The target is very short patch repair endonuclease, or possibly one domain of it.

Target sequence: MTDRVSKKIRSKIMSRIRSKNTKPEILLRKNLWHSGYRGYRLNYSKAFGKPDICYVGKRISIFVDGCFWHGCPSCYKKPSSNKKYWSEKLKQNKERDMKANMKLKKEGWVVMRFWECQITKEIDKVSQEIKEKIKKQSIKNQL

Starting binder sequence: MRLSDFPEEAQRFMRRNKRRLRRFVAEGRADSPEERDRFIAFLRFVARMGGDALDVFARFVEQ

Here is the predicted structure of the unmutated complex.
Amino acid sequence: MTDRVSKKIRSKIMSRIRSKNTKPEILLRKNLWHSGYRGYRLNYSKAFGKPDICYVGKRISIFVDGCFWHGCPSCYKKPSSNKKYWSEKLKQNKERDMKANMKLKKEGWVVMRFWECQITKEIDKVSQEIKEKIKKQSIKNQL
Amino acid sequence: MRLSDFPEEAQRFMRRNKRRLRRFVAEGRADSPEERDRFIAFLRFVARMGGDALDVFARFVEQ
């Protein structure tokens, strides 16, 4: 009963998540594009975890992590209740991300993760880190 | 999983924005680009929370 209605609403929720790009995502990819680091794929489903941006030939995967709700050091506020439950949930999410990173690395991917606030506040630093990684991977491929 | 299992800040966000979240889920409309980005970020958080969190949220906005 509620499962059937939840499936319809769940489908709409997933559509809202997938169908629209947020400002940090657009900022990052436009910065890379305008500085000449083109050729990336968005939301690449063939890499474990479906990274937000991939340089497939260089095997570089990039995740943009939402910071408001995910325990970003600069944005996170401890809840006033359910502290033990929330603390455990954040730990579980970090462990899941670590396991996903390890799986990608075993499959030959370089894995980079950035908080949305890093992108909006420090776009030049974030972009430089990505460009340096791309340059490193290009040199290795030539050797 | 129940609504009370969500972090308190998430519960408050949902209560304060219930009507607007329902409209955003159903229609994709938000009152501003900033609100749209906040709602997308929240929905992505619920999806990553695991368990039955999406179903709990879906029932909340249907009511």
């Amino acid at each position: 009963m509620t499962d059937r209605v939840s499936k319809k609403i769940r489908s709409k929720i997933m559509s809202r998540i997938r169908s629209k790009n947020t400002k940090p995502e657009i900022l990052l990819r436009k910065n890379l594009w305008h500085s000449g680091y083109r050729g990336y794929r968005l939301n690449y489903s063939k890499a474990f975890g479906k990274p937000d941006i991939c340089y497939v030939g260089k095997r570089i995967s990039i995740f943009v992590d939402g910071c408001f709700w995910h325990g970003c050091p600069s944005c996170y506020k401890k809840p006033s209740s359910n502290k033990k439950y929330w603390s455990e949930k954040l730990k579980q999410n970090k462990e899941r991300d670590m396991k996903a990173n390890m799986k990608l690395k075993k499959e030959g991917w370089v894995v980079m993760r950035f908080w949305e606030c890093q992108i909006t506040k420090e776009i030049d630093k974030v972009s430089q880190e990505i460009k340096e990684k791309i340059k490193k991977q290009s040199i290795k491929n030539q050797l | 999983m129940r609504l009370s299992d969500f972090p308190e800040e998430a519960q408050r966000f949902m209560r304060r924005n219930k009507r607007r979240l329902r409209r955003f889920v159903a229609e994709g409309r938000a009152d501003s680009p900033e609100e749209r980005d906040r709602f997308i970020a929240f929905l992505r958080f619920v999806a990553r929370m695991g368990g039955d969190a999406l179903d709990v949220f879906a029932r909340f906005v249907e009511q």

All structures and binding effects described here are computed, not measured.

## Variant 1

How does the starting binder respond to E9D and A26E in helix 1, with D55R in helix 3?

Prediction: Computed binding goes up, and this becomes the working design. The binder's Glu9 only grazes the target's Trp69, whereas the shorter Asp9 hydrogen-bonds to it. Position 26 keeps its backbone hydrogen bond to target Arg16. Arg55 replaces a salt bridge to target Arg10 with a seemingly unfavorable pairing of like charges. No substitution can be credited individually.

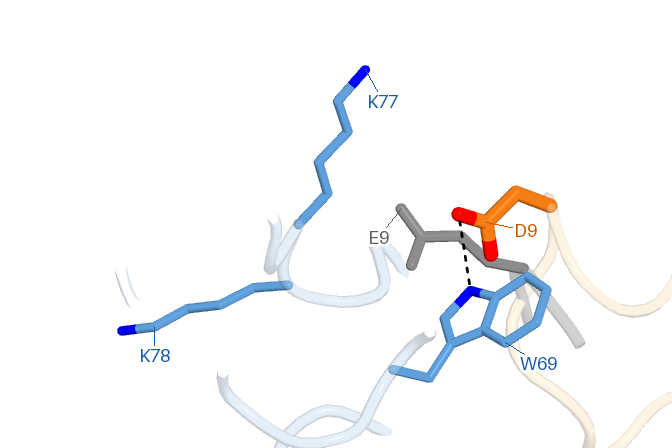
E9D near target Trp69, Lys77 and Lys78, with the old side chain gray, the new one orange and target residues blue. Here and below, any dashes link polar atoms that lie close in one sampled model; the text follows the consensus of the predictions, so the two can differ.

## Variant 2

What happens with F24E, A47M and A58I, one in each binder helix?

Prediction: The variant scores below the working design. Glu24 keeps the backbone hydrogen bond to target Arg16 but loses the ring's packing against it. Met47 reaches target Ile13, Met14 and Ile17, and Ile58 still meets Ile9. Lost aromatic contact or crowding could each be responsible.

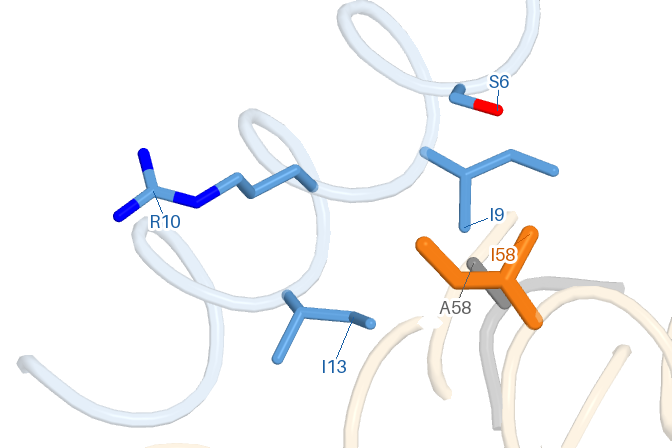
A58I beside target Ser6, Ile9, Arg10 and Ile13.

## Variant 3

What does A58D alone do in helix 3?

Prediction: It is predicted to diminish binding sharply. Like alanine, Asp58 lies against target Ile9, so the likely problem is a charge pressed onto a hydrophobic surface. The binder's Leu43 also loses contact with target Arg16.

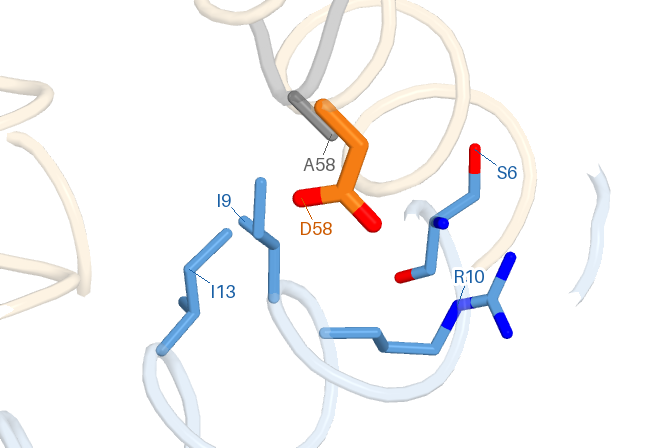
A58D beside target Ser6, Ile9, Arg10 and Ile13.

## Variant 4

How does F42I in helix 2 fare?

Prediction: Computed binding is about the same, and the working design stays. Phe42 rests on target Trp69, while Ile42 meets the neighboring Phe68 instead. One hydrophobic contact apparently substitutes for another.

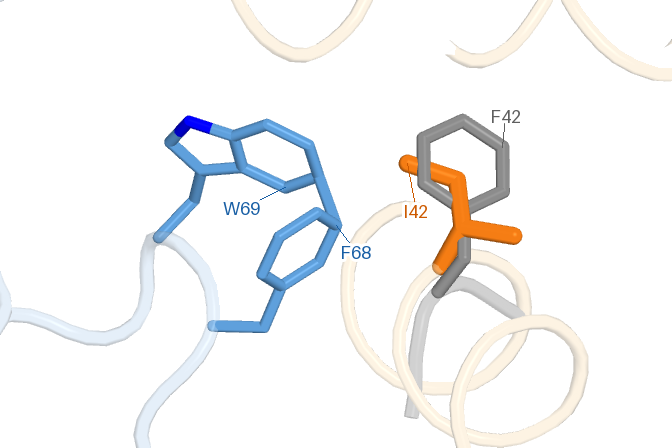
F42I with target Phe68 and Trp69.

## Variant 5

What follows from V25A and E27M in helix 1, with F57Y in helix 3?

Prediction: Predicted binding is far weaker. The variant has no reliable modelled placement, so its contacts are unknown. In the working design, Val25 and Phe57 both lie against target Ile13, and Glu27 only brushes Arg16. Shrinking the valine and adding a hydroxyl to the ring may disturb that hydrophobic patch.

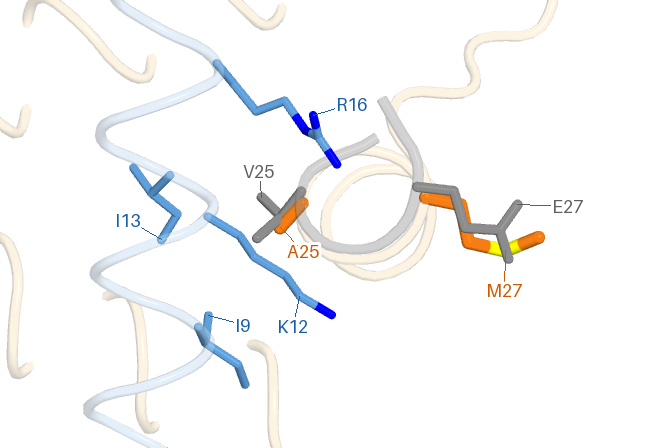
V25A and E27M near target Ile9, Lys12, Ile13 and Arg16.

## Variant 6

What is the effect of F24W, R36L and E62D, spread across the three helices?

Prediction: The variant scores far below the working design. Trp24 keeps the contacts with target Arg16, but Leu36 cannot make arginine's hydrogen bond to the backbone of target Lys20. Asp62 still bonds to the target's Ser6 backbone, while its packing shifts from Val5 to Ile9. The binder's Glu8 also loses its hydrogen bonds to target Ser80 and Ser81. These lost polar links may contribute.

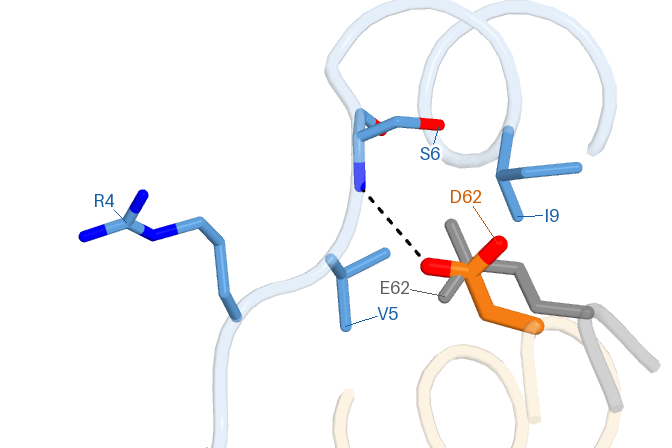
E62D near target Arg4, Val5, Ser6 and Ile9.

## Variant 7

How does F45M in helix 2 compare with the working design?

Prediction: Computed binding goes down. Phe45 sits against target Trp69 and His70, whereas Met45 touches Phe68 and Trp69 and leaves His70. A flat, rigid ring probably fits this aromatic loop better than a flexible chain does.

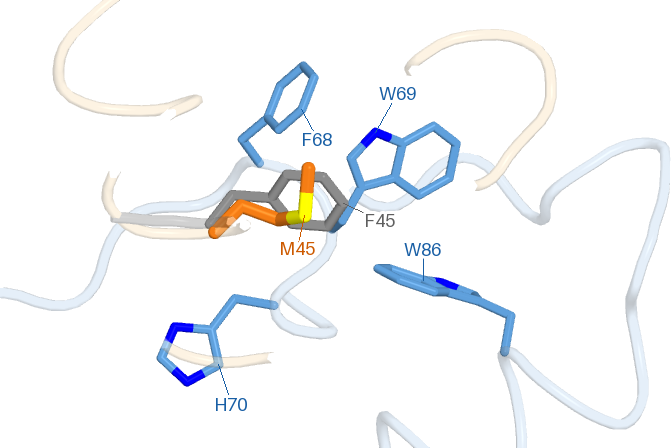
F45M among target Phe68, Trp69, His70 and Trp86.

## Variant 8

What comes of A47G in helix 2?

Prediction: It is predicted to boost binding and joins the working design. Ala47 lightly touches target Met14 and Ile17, and Gly47 only skims Ile17. The binder's Leu43 also loses contact with Ile17, so the contacts do not explain the gain. Less bulk may let the helix settle better, which would fit the decline with Met47 in variant 2.

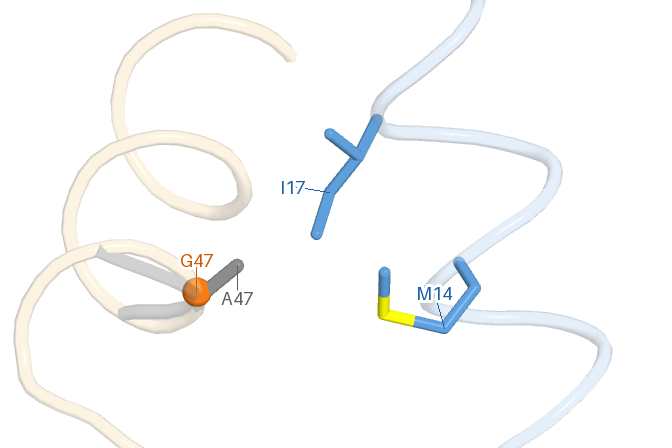
A47G beside target Met14 and Ile17.

## Variant 9

What does D37G do, earlier in the same helix?

Prediction: Predicted binding is weaker. Asp37 rests against target Thr22 and hydrogen-bonds to the backbone of Lys23, while Gly37 makes no lasting contact. The side chain likely helps anchor the helix to this part of the target.

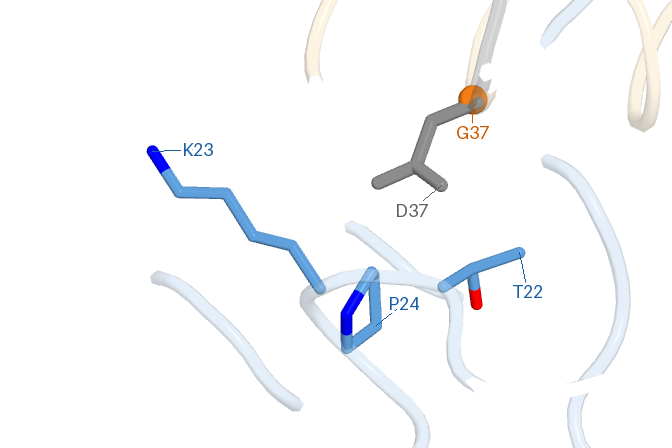
D37G near target Thr22, Lys23 and Pro24.

## Variant 10

How does the binder respond to P7F in its opening loop, with R36A and R48K in helix 2?

Prediction: Computed binding drops steeply, and no trustworthy arrangement of the complex emerges. In the working design, Pro7 nestles against target Pro79 and Trp86, and Arg36 bonds to the target's Lys20 backbone. Arg48 hydrogen-bonds to target His70 and forms a salt bridge with Asp97. Lysine keeps the charge but offers fewer hydrogen-bonding options, though any of the substitutions could be responsible.

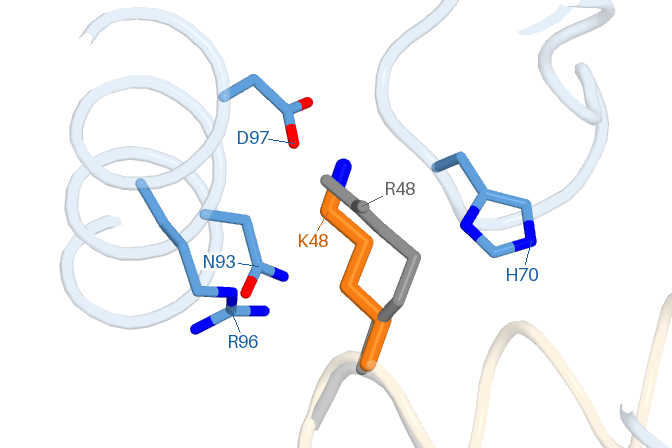
R48K near target His70, Asn93, Arg96 and Asp97, with the variant laid onto the earlier design's pose.

## Variant 11

What happens with V25E and E26D in helix 1, plus M49R in helix 2?

Prediction: This variant scores far below the working design, and its position on the target is uncertain. Before substitution, Val25 lies against target Lys12 and Ile13, Glu26 makes backbone hydrogen bonds with Lys12 and Arg16, and Met49 rests on Trp86. Putting charges at the two hydrophobic sites is a plausible cause.

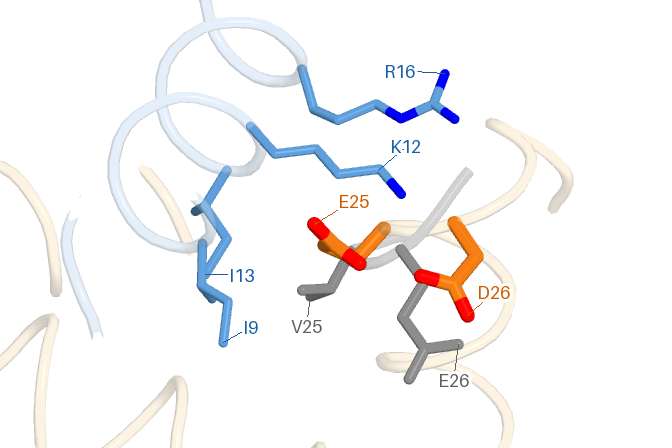
V25E and E26D near target Ile9, Lys12, Ile13 and Arg16.

## Variant 12

What does E62D do by itself at the end of helix 3?

Prediction: Predicted binding is essentially unchanged, and Glu62 stays. Asp62 keeps the contact with target Ile9 but gives up the hydrogen bond to the Ser6 backbone. That bond seems dispensable, and the drop in variant 6 more likely involves F24W or R36L.

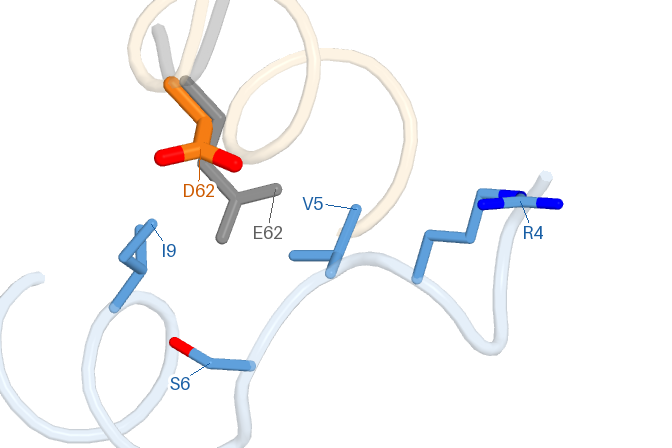
E62D near target Arg4, Val5, Ser6 and Ile9.

## Variant 13

How does a charge reversal, E26R, fare in helix 1?

Prediction: It scores about level with the working design and is not kept. Both residues make backbone hydrogen bonds with target Lys12 and Arg16. Because these use the binder's main chain, the side chain's charge appears to matter little.

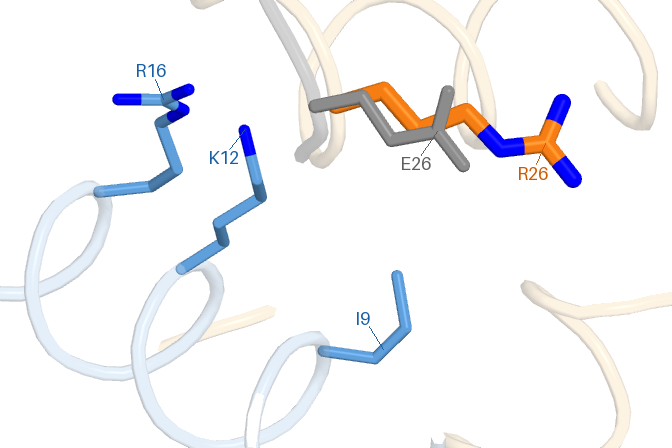
E26R near target Ile9, Lys12 and Arg16.

## Variant 14

What is the effect of A41L in helix 2?

Prediction: Predicted binding is stronger, and the working design takes on Leu41. Ala41 has no consistent contact with the target. Leucine reaches along the target loop of Gly66, Cys67, Phe68, Trp69 and His70, and the backbones of binder residues 41 and 45 now hydrogen-bond to His70. The larger hydrophobic side chain probably fills unused space.

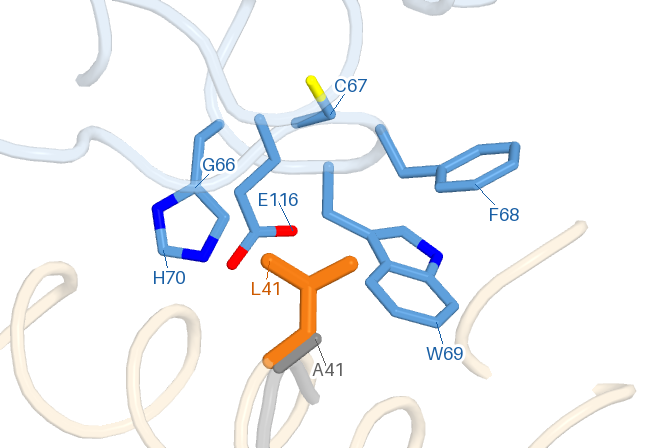
A41L with target Gly66, Cys67, Phe68, Trp69, His70 and Glu116.

## Variant 15

What follows from E8R in helix 1, with F57M and A58G in helix 3?

Prediction: The combination is predicted to diminish binding. Glu8 hydrogen-bonds to the side chains and backbones of target Ser80 and Ser81, whereas Arg8 keeps only a bond to Ser80. Met57 still meets target Ile13, but Gly58 hardly reaches Ile9. Either the thinner polar network or the reduced packing could account for the decline.

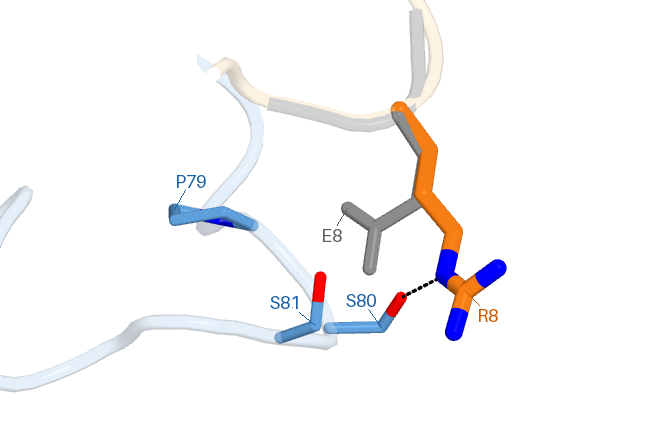
E8R beside target Pro79, Ser80 and Ser81.

## Variant 16

How does D9W in helix 1 fare?

Prediction: Computed binding goes down steeply. Asp9 now only brushes target Trp69 and Lys77, while Trp9 presses against Phe68 and Lys77. Meanwhile, the binder's Phe13 loses target Trp69, and its Leu41 loses Gly66 and Cys67. The bulky ring seems to gain its contacts by displacing more useful ones.

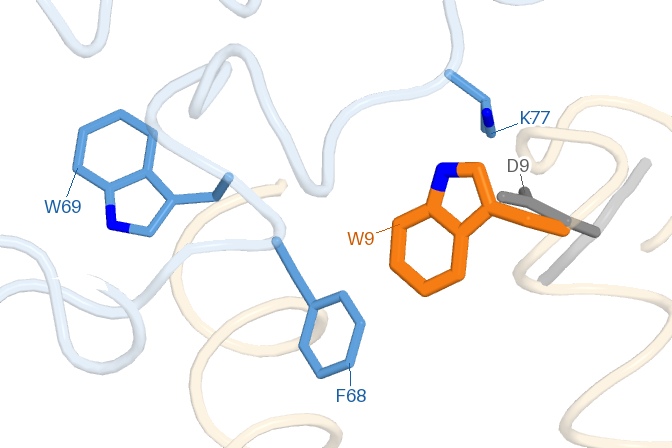
D9W near target Phe68, Trp69 and Lys77.

## What the target wants

The best design is variant 14, which carries E9D, A26E, A41L, A47G and D55R. It scores far above the starting binder, and its interface is modelled with confidence.

Final binder sequence: MRLSDFPEDAQRFMRRNKRRLRRFVEEGRADSPEERDRFILFLRFVGRMGGDALRVFARFVEQ

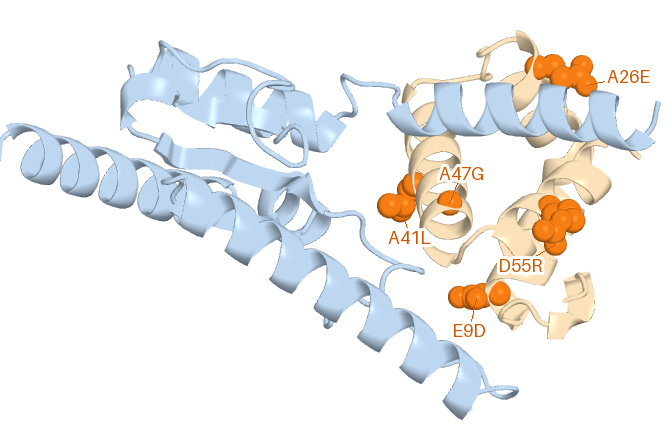
The final complex, with the target pale blue, the binder pale orange and side chains that differ from the start as orange spheres.

The predictions favor hydrophobic side chains against the target loop from Gly66 to His70: leucine at binder position 41 and an aromatic ring at 45, with either phenylalanine or isoleucine at 42. Along the target helix bearing Ile9, Ile13 and Ile17, they favor glycine at binder position 47 and alanine at 58. The binder's Phe24, Val25 and Phe57 cover this helix too, and its Met49 meets target Trp86, though these were changed only in combinations.

Among polar contacts, the predictions support keeping the binder's Asp37 against target Thr22 and Lys23. With less certainty, they favor its Glu8 at target Ser80 and Ser81, its Arg36 at Lys20 and its Arg48 at Asp97. Binder position 26 tolerates either charge, and 62 accepts either acidic residue.

The computed results argue against an acidic side chain at binder position 58, a bulky ring at 9, a flexible replacement for Phe45 and removal of the Asp37 side chain.